Interface changes in an antibody Fv designed against a PrcB C-terminal domain-containing protein

The target, a PrcB C-terminal domain-containing protein from Eubacteriales: MRHFYRMMTVIILTCIMLCGCSKENPPDKIADTDFTVITGSDIPEELQSLINERKKNPFSLTFTDQSYLYVVRGYGKQSCGGYKITVNDFCKREDGLYFDTELFGPKSDNPDERSSYPYIVIKTEYVDLPVSFSK

The starting antibody Fv: VH: EVKLVESGGDLVKPGGSLKLSCAASGFTFSTWTMSWVRQTPDKRLEWVATIDNDGSEIYYPDSVKGRFTISRDNAKNTLYLQIDSLKSEDTAIYFCARDWDEISLEYWGQGTSVTVSS VL: DIVMTQSPATLSVTPGDRVSLSCRASQTISPLLHWYQQKSHESPRLLIKFASVRASGIPSRFSGSGSGSDFTLSINSVEPEDVGVYYCQNAYSFPLTFGGGTKLEIK

Backbone model:
Amino acid sequence: MRHFYRMMTVIILTCIMLCGCSKENPPDKIADTDFTVITGSDIPEELQSLINERKKNPFSLTFTDQSYLYVVRGYGKQSCGGYKITVNDFCKREDGLYFDTELFGPKSDNPDERSSYPYIVIKTEYVDLPVSFSK
Amino acid sequence: EVKLVESGGDLVKPGGSLKLSCAASGFTFSTWTMSWVRQTPDKRLEWVATIDNDGSEIYYPDSVKGRFTISRDNAKNTLYLQIDSLKSEDTAIYFCARDWDEISLEYWGQGTSVTVSS
Amino acid sequence: DIVMTQSPATLSVTPGDRVSLSCRASQTISPLLHWYQQKSHESPRLLIKFASVRASGIPSRFSGSGSGSDFTLSINSVEPEDVGVYYCQNAYSFPLTFGGGTKLEIK
Repeated sequence: MRHFYRMMTVIILTCIMLCGCSKENPPDKIADTDFTVITGSDIPEELQSLINERKKNPFSLTFTDQSYLYVVRGYGKQSCGGYKITVNDFCKREDGLYFDTELFGPKSDNPDERSSYPYIVIKTEYVDLPVSFSK
Repeated sequence: EVKLVESGGDLVKPGGSLKLSCAASGFTFSTWTMSWVRQTPDKRLEWVATIDNDGSEIYYPDSVKGRFTISRDNAKNTLYLQIDSLKSEDTAIYFCARDWDEISLEYWGQGTSVTVSS
Repeated sequence: DIVMTQSPATLSVTPGDRVSLSCRASQTISPLLHWYQQKSHESPRLLIKFASVRASGIPSRFSGSGSGSDFTLSINSVEPEDVGVYYCQNAYSFPLTFGGGTKLEIK
């Protein structure tokens, strides 16, 4: 009981300090990174298969071919359609690429009653850098 | 290359039953949503069923609900449509199609013909 | 159910003509509309998705436009191989519904 209580206290204090530091600690933005939002058949079939396996839950993934880096963010199952994903930022920092997105919706006056699985795919020139995802 | 081959269409009497099959190859069948669409003799197209990758979500129009059953066997790369209580208005060519993200039907088979006649 | 209305029912043209095919939905569905081409004795082929995006392998003479509930498929220079029936499809909500088709013929 006494050891468990002390370990819980240390964990709580560490989490508080790390949360504060991480909010102040992202490396400075070096540059915006050019990208194209791609949909449908422009998505490589192998990548679409990976998306199909994961899209029912929130997910993030990267995929490469010989020429491009593809970055994907999915928000999982939604009870209706009419959602939109916006890209707030895609940038390079000292420790890699950062992909900041946001889910909005539903925007329809007559919302689709079927479930939806919002995701966004971007394509950029290949670079061997890790990608950090918002939220 | 994506290939879809339907089979099981036949001449049947009203009130009868058929089971249609669609053999899939050239893609990872188990990760894709699949649909059935029929074309009636007047050349109209009618969507009749959709099944998601693992079979957890299935949809039908009211015109066939309760009579048609879509299913899939991912181990055999095969889509099925069980058609019961056949009516003359079920006379059509039945196509299976790969459904891109439950939105568009990008690949279609060649179809199998069902004729309901007394 | 969303009703898809296509016009004209039949369009007879000369090779090289620019043609436009109309599709109207019974409610706003943009951009969730697809176009299909069906040639004689063939299966339907996805032609245009999301109202305006050509499917893979579709010639650049085909284009789609429209917003709200009104959509147009355009062929800027008809070729003899374009003979067939063109269908629009609601992809907004179930039931997925098709228009009655426009038959394109060469004189």

The target site combines helical residues (E45, Q48, S49, N52, K55), loop residues (including G40, S41, K56, K77, R114 and Y117) and the strand residue Y119. Numbering is sequential along each chain and follows no antibody scheme. Binder residues are marked heavy-chain or light-chain, and unmarked residues are the target's. All structures and outcomes here are computed predictions, not measurements. Each variant is compared with the baseline, the best design so far.

The first variant changes F to S at light-chain position 94, in CDR-L3, where phenylalanine rests against R114. The change is predicted to be about neutral for binding and is not kept. The pose shifts and serine hydrogen bonds to R114, so a polar contact may offset the lost packing.

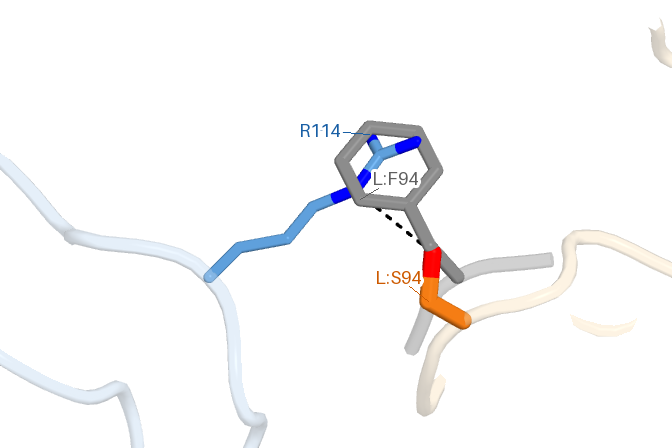
F to S at light-chain position 94, with the old side chain in gray, the new one in orange and target R114 in blue. Throughout, dashed lines are the polar contacts of just the one model drawn; only those that persist from model to model count as bonds in the text.

The next variant changes T to Q at heavy-chain position 31, E to P at 57 and Y to V at 59. The CDR-H1 threonine hydrogen bonds to S49 and, through its backbone, N52, and lies against E53. In CDR-H2, the glutamate pairs with K77 and hydrogen bonds to Y117, while the tyrosine has no stable contact. Predicted affinity falls sharply, and the baseline stands. No reliable pose emerges. Lost charge pairing or proline's backbone constraint could be responsible.

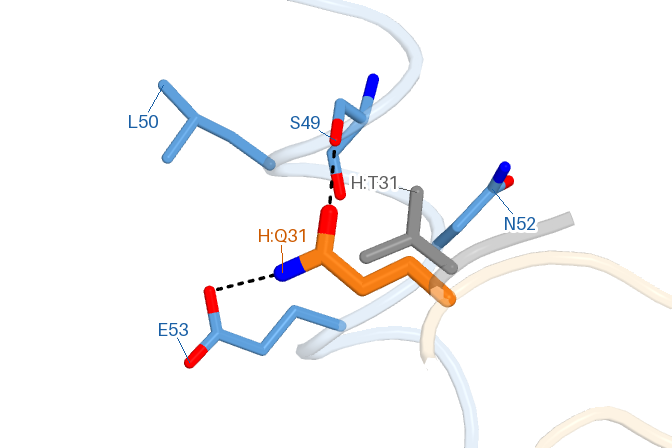
T to Q at heavy-chain position 31, with target S49, L50, N52 and E53.

Another variant changes S to Y at light-chain position 56 (CDR-L2), Y to F at 92 and S to G at 93 (both CDR-L3). The serines graze S41 and D112 respectively, and the tyrosine hydrogen bonds to the N110 backbone. These changes are expected to leave the binder about as potent as the baseline, and are dropped. Light-chain Y56 still only grazes S41, light-chain F92 brushes N110 and D112, and the glycine makes no lasting contact. The bond to N110 appears dispensable.

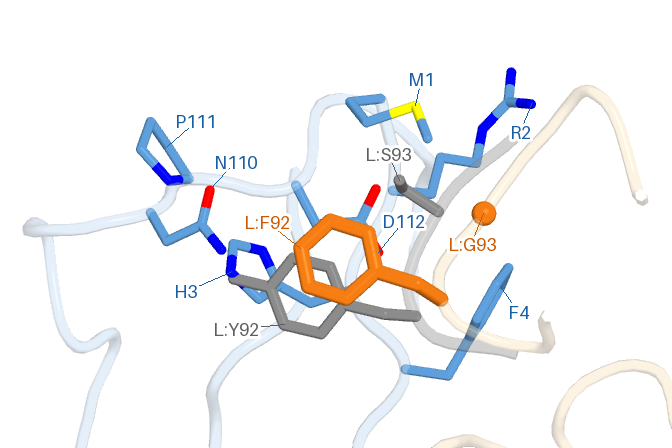
Y to F at light-chain position 92 and S to G at 93, with target N110, P111 and D112.

The binder is next altered by E to G at heavy-chain position 57, the partner of K77 and Y117. Its modelled grip loosens greatly, and the change is discarded. The variant cannot be placed with confidence. This isolated change suggests that the carboxylate anchors CDR-H2 to K77, although glycine may also make the loop too flexible.

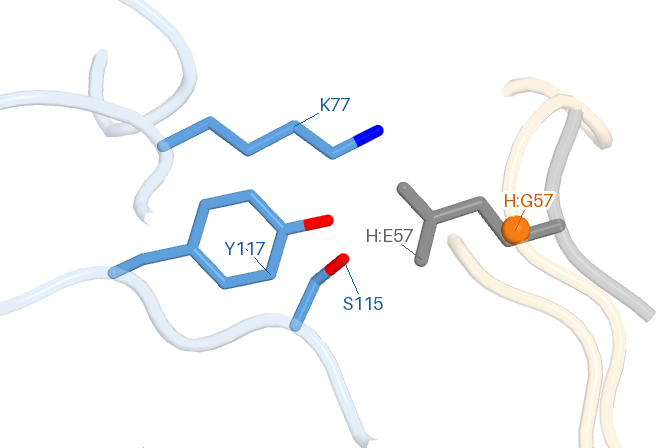
E to G at heavy-chain position 57, with target K77, S115 and Y117.

The following variant changes R to H at heavy-chain position 98 and E to W at 102, both in CDR-H3, and S to H at light-chain position 93. The arginine forms a salt bridge with E45, the glutamate's backbone bonds to R114, and the serine skims D112. The set is a large predicted downgrade and is not retained. No dependable pose results, so loss of the salt bridge and crowding by tryptophan remain only possible causes.

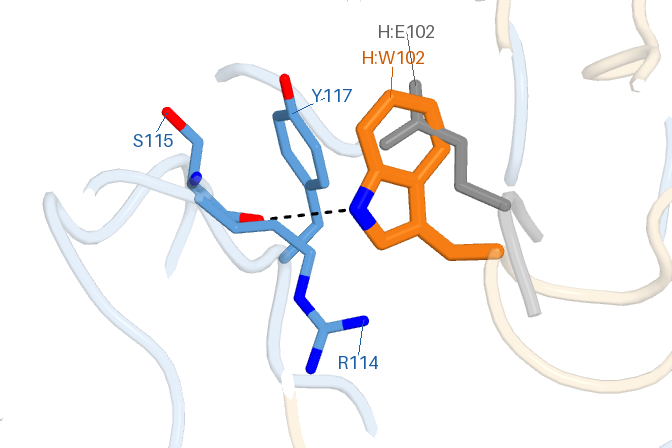
E to W at heavy-chain position 102, with target R114, S115 and Y117.

A further variant changes F to Y at heavy-chain position 27, T to H at 31 and D to G at 54. The CDR-H1 phenylalanine grazes E45, the threonine meets S49, N52 and E53, and the CDR-H2 aspartate pairs with K56. Computed affinity falls, so the baseline is unchanged. In a shifted pose, tyrosine and histidine largely preserve the old contacts, while glycine loses K56. That missing salt bridge is the likeliest cause, though it is not tested alone.

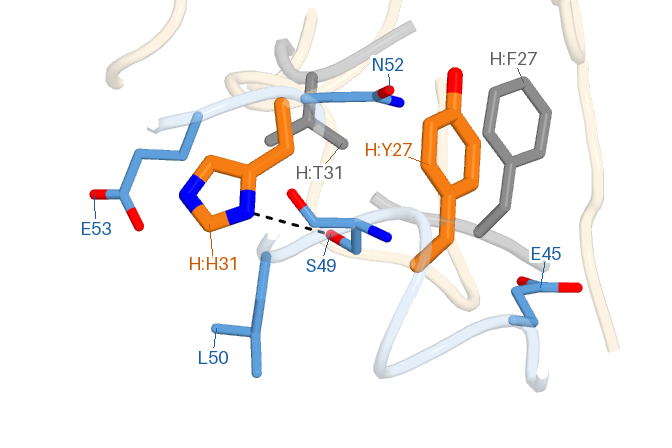
T to H at heavy-chain position 31 and F to Y at 27, with target E45, S49, N52 and E53.

Next come N to Y at heavy-chain position 53 (CDR-H2), E to V at heavy-chain 102 and F to Q at light-chain 94. The asparagine hydrogen bonds to K56, and the other two contact R114. The changes are predicted to render the binder far less potent and are set aside. The pose is uncertain, but tyrosine may fit poorly near K56, or branched valine may distort CDR-H3.

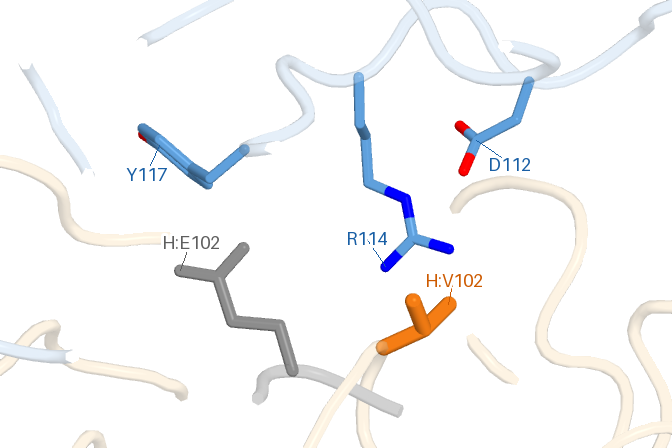
E to V at heavy-chain position 102, with target D112, R114 and Y117.

The binder is then altered by T to G at heavy-chain position 31, S to I at 56 and D to N at 101. The threonine contacts S49, N52 and E53, and the CDR-H2 serine hydrogen bonds to K56. The CDR-H3 aspartate pairs with K55 and bonds to Y119. The predicted grip becomes much looser, and the baseline holds. No convincing pose is found. Removing a hydroxyl and a negative charge beside target lysines plausibly contributes.

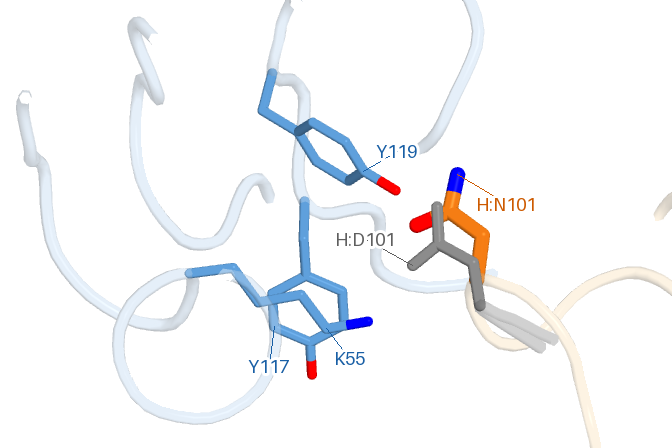
D to N at heavy-chain position 101, with target K55, Y117 and Y119.

Another variant combines N to K at heavy-chain position 53, D to Y at heavy-chain 101 and L to T at light-chain 96 (CDR-L3). The asparagine engages K56, the aspartate engages K55 and Y119, and the leucine just reaches R114. This amounts to a severe downgrade in modelled binding and is dropped. The binding geometry is unresolved, but adding a lysine and removing an acid probably suits the positive K55 and K56 patch poorly.

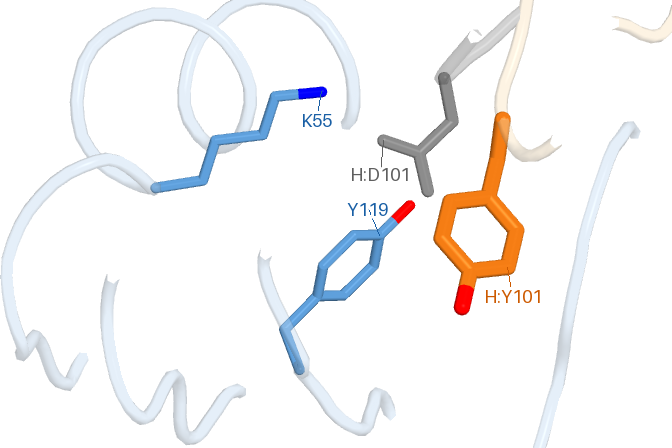
D to Y at heavy-chain position 101, laid onto the earlier design's pose, with target K55 and Y119.

The next variant changes T to L at heavy-chain position 28 and W to N at 32, both in CDR-H1, and F to E at light-chain 94. The threonine brushes S49, the tryptophan lies against E45 and Q48, and the phenylalanine meets R114. Expected affinity drops steeply, and the baseline stays. No trustworthy pose shows whether glutamate pairs with R114. Losing tryptophan's broad surface against the helix is one plausible cause.

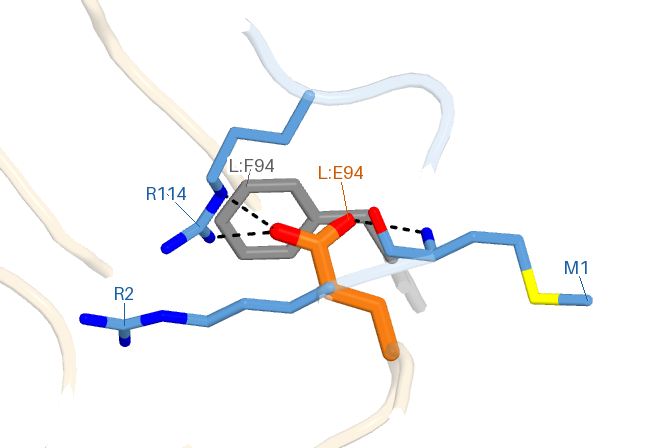
F to E at light-chain position 94, with target M1, R2 and R114.

A further variant changes T to V at heavy-chain position 31, W to Y at heavy-chain 100 and F to L at light-chain 94. The threonine contacts S49, N52 and E53, the CDR-H3 tryptophan covers G40, S41 and Q48, and the phenylalanine rests on R114. The changes are predicted to make the binder more potent, and this variant becomes the baseline. In a shifted pose, valine lies against threonine's former partners and keeps the backbone bond to N52. Tyrosine hydrogen bonds to Q48, and leucine touches E113 and R114 while its backbone bonds to D112. Heavy-chain E57 trades its Y117 bond for one to S115, and heavy-chain Y59 reaches R114. Smaller side chains may let the loops seat better, but no single change can be credited.

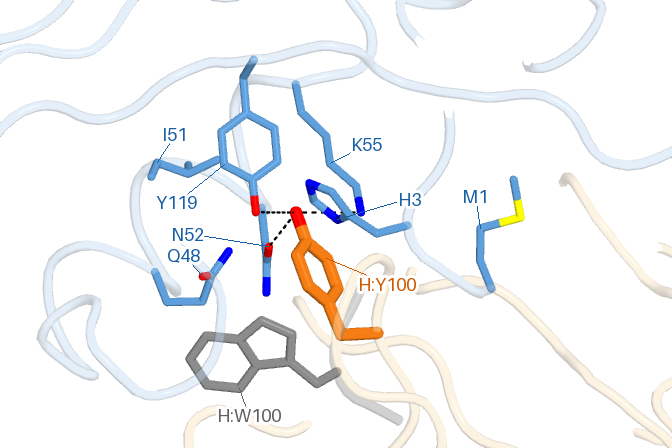
W to Y at heavy-chain position 100, with target Q48, I51, N52, K55 and Y119.

This baseline is altered by P to D at light-chain position 31, in CDR-L1, where proline has no stable target contact. The modelled grip tightens, and the change is carried forward. Aspartate forms a salt bridge with the strand residue K84, which likely explains the gain. The pose also moves, so heavy-chain T28 bonds to E45 and heavy-chain V31 transfers its packing to Q48.

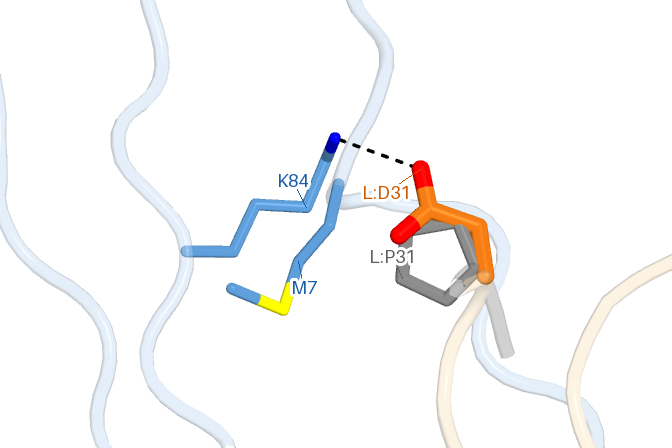
P to D at light-chain position 31, with the earlier binder laid onto the variant's pose beside target M7 and K84.

The following variant changes E to G at heavy-chain position 102, I to Y at heavy-chain 103 and I to V at light-chain 29. The glutamate lies against R114 and bonds to it through the backbone, while neither isoleucine holds a target contact. The set is roughly neutral for predicted binding and is not kept. Glycine retains the backbone bond, tyrosine leans on R114, and valine stays out of steady contact. The glutamate side chain seems unnecessary here.

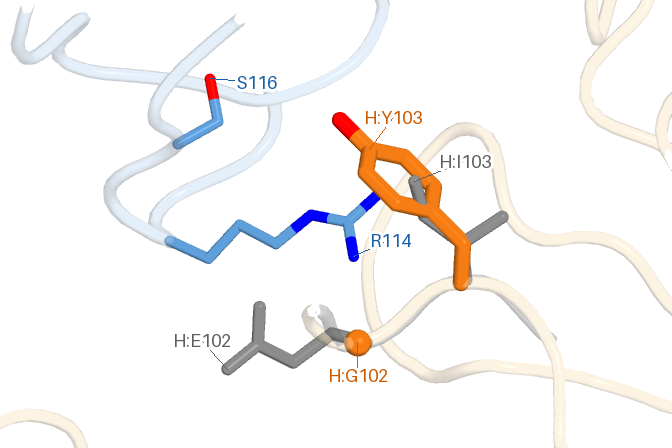
I to Y at heavy-chain position 103 and E to G at 102, with target R114 and S116.

Another variant joins E to G at heavy-chain position 102 with L to D at light-chain 32 (CDR-L1) and A to T at light-chain 91 (CDR-L3). The leucine rests on G82, and the other two make backbone bonds to R114. Computed affinity rises, and all three changes are kept. Those backbone bonds persist, and the new aspartate pairs with K84. The pose shifts, bringing heavy-chain T28 and V31 against E45, while light-chain Y92 loses contacts with G82, N110 and R114. Added negative charge at K84 is a likely reason, although it is not isolated.

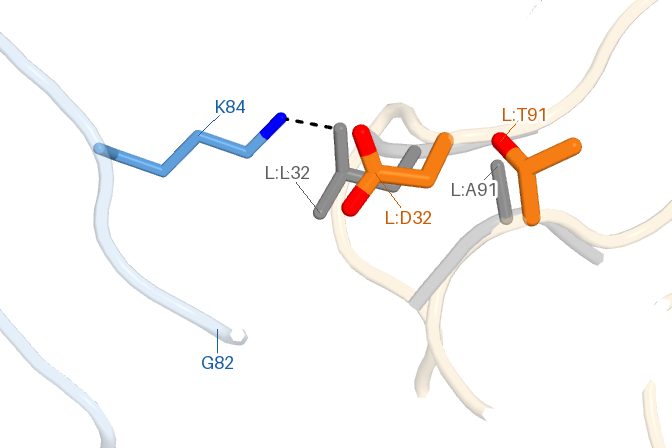
L to D at light-chain position 32 and A to T at 91, with target G82 and K84.

This variant is the best overall, with a confidently modelled interface and far better predicted binding than the start. It carries heavy-chain V31, Y100 and G102, and light-chain D31, D32, T91 and L94.

Its sequence: VH: EVKLVESGGDLVKPGGSLKLSCAASGFTFSVWTMSWVRQTPDKRLEWVATIDNDGSEIYYPDSVKGRFTISRDNAKNTLYLQIDSLKSEDTAIYFCARDYDGISLEYWGQGTSVTVSS VL: DIVMTQSPATLSVTPGDRVSLSCRASQTISDDLHWYQQKSHESPRLLIKFASVRASGIPSRFSGSGSGSDFTLSINSVEPEDVGVYYCQNTYSLPLTFGGGTKLEIK

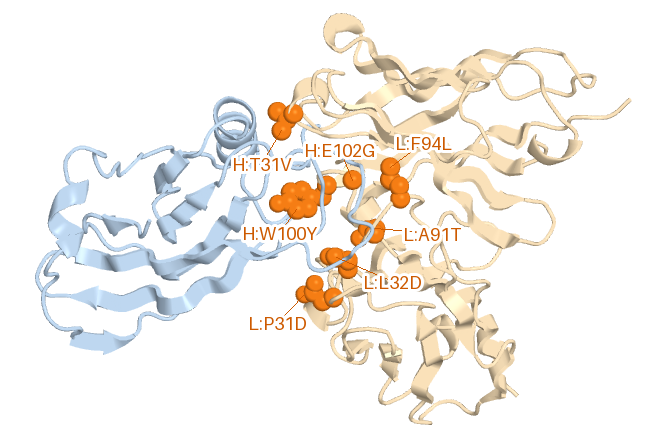
The final complex, with the target in pale blue, the binder in pale orange and side chains that differ from the start as orange spheres.

The predictions favor acidic side chains facing target lysines, most clearly heavy-chain E57 at K77 and light-chain D31 at K84, with light-chain D32 alongside. They also favor aromatic packing, with heavy-chain W32 against G40 and Q48 and heavy-chain Y100 against T39, G40, I43 and Y119. Heavy-chain D101 bonds to Y119, and light-chain K49 pairs with D42. R114 is held by the backbones of heavy-chain position 102 and light-chain position 91, where small residues suffice, and by packing from heavy-chain Y59 and light-chain L94.

The clearest thing to avoid is removing the acid at heavy-chain position 57. Replacing heavy-chain W32, N53, D54, R98 or D101, or placing tryptophan or valine at heavy-chain position 102, is also disfavored, though that evidence comes only from combined changes to the starting design.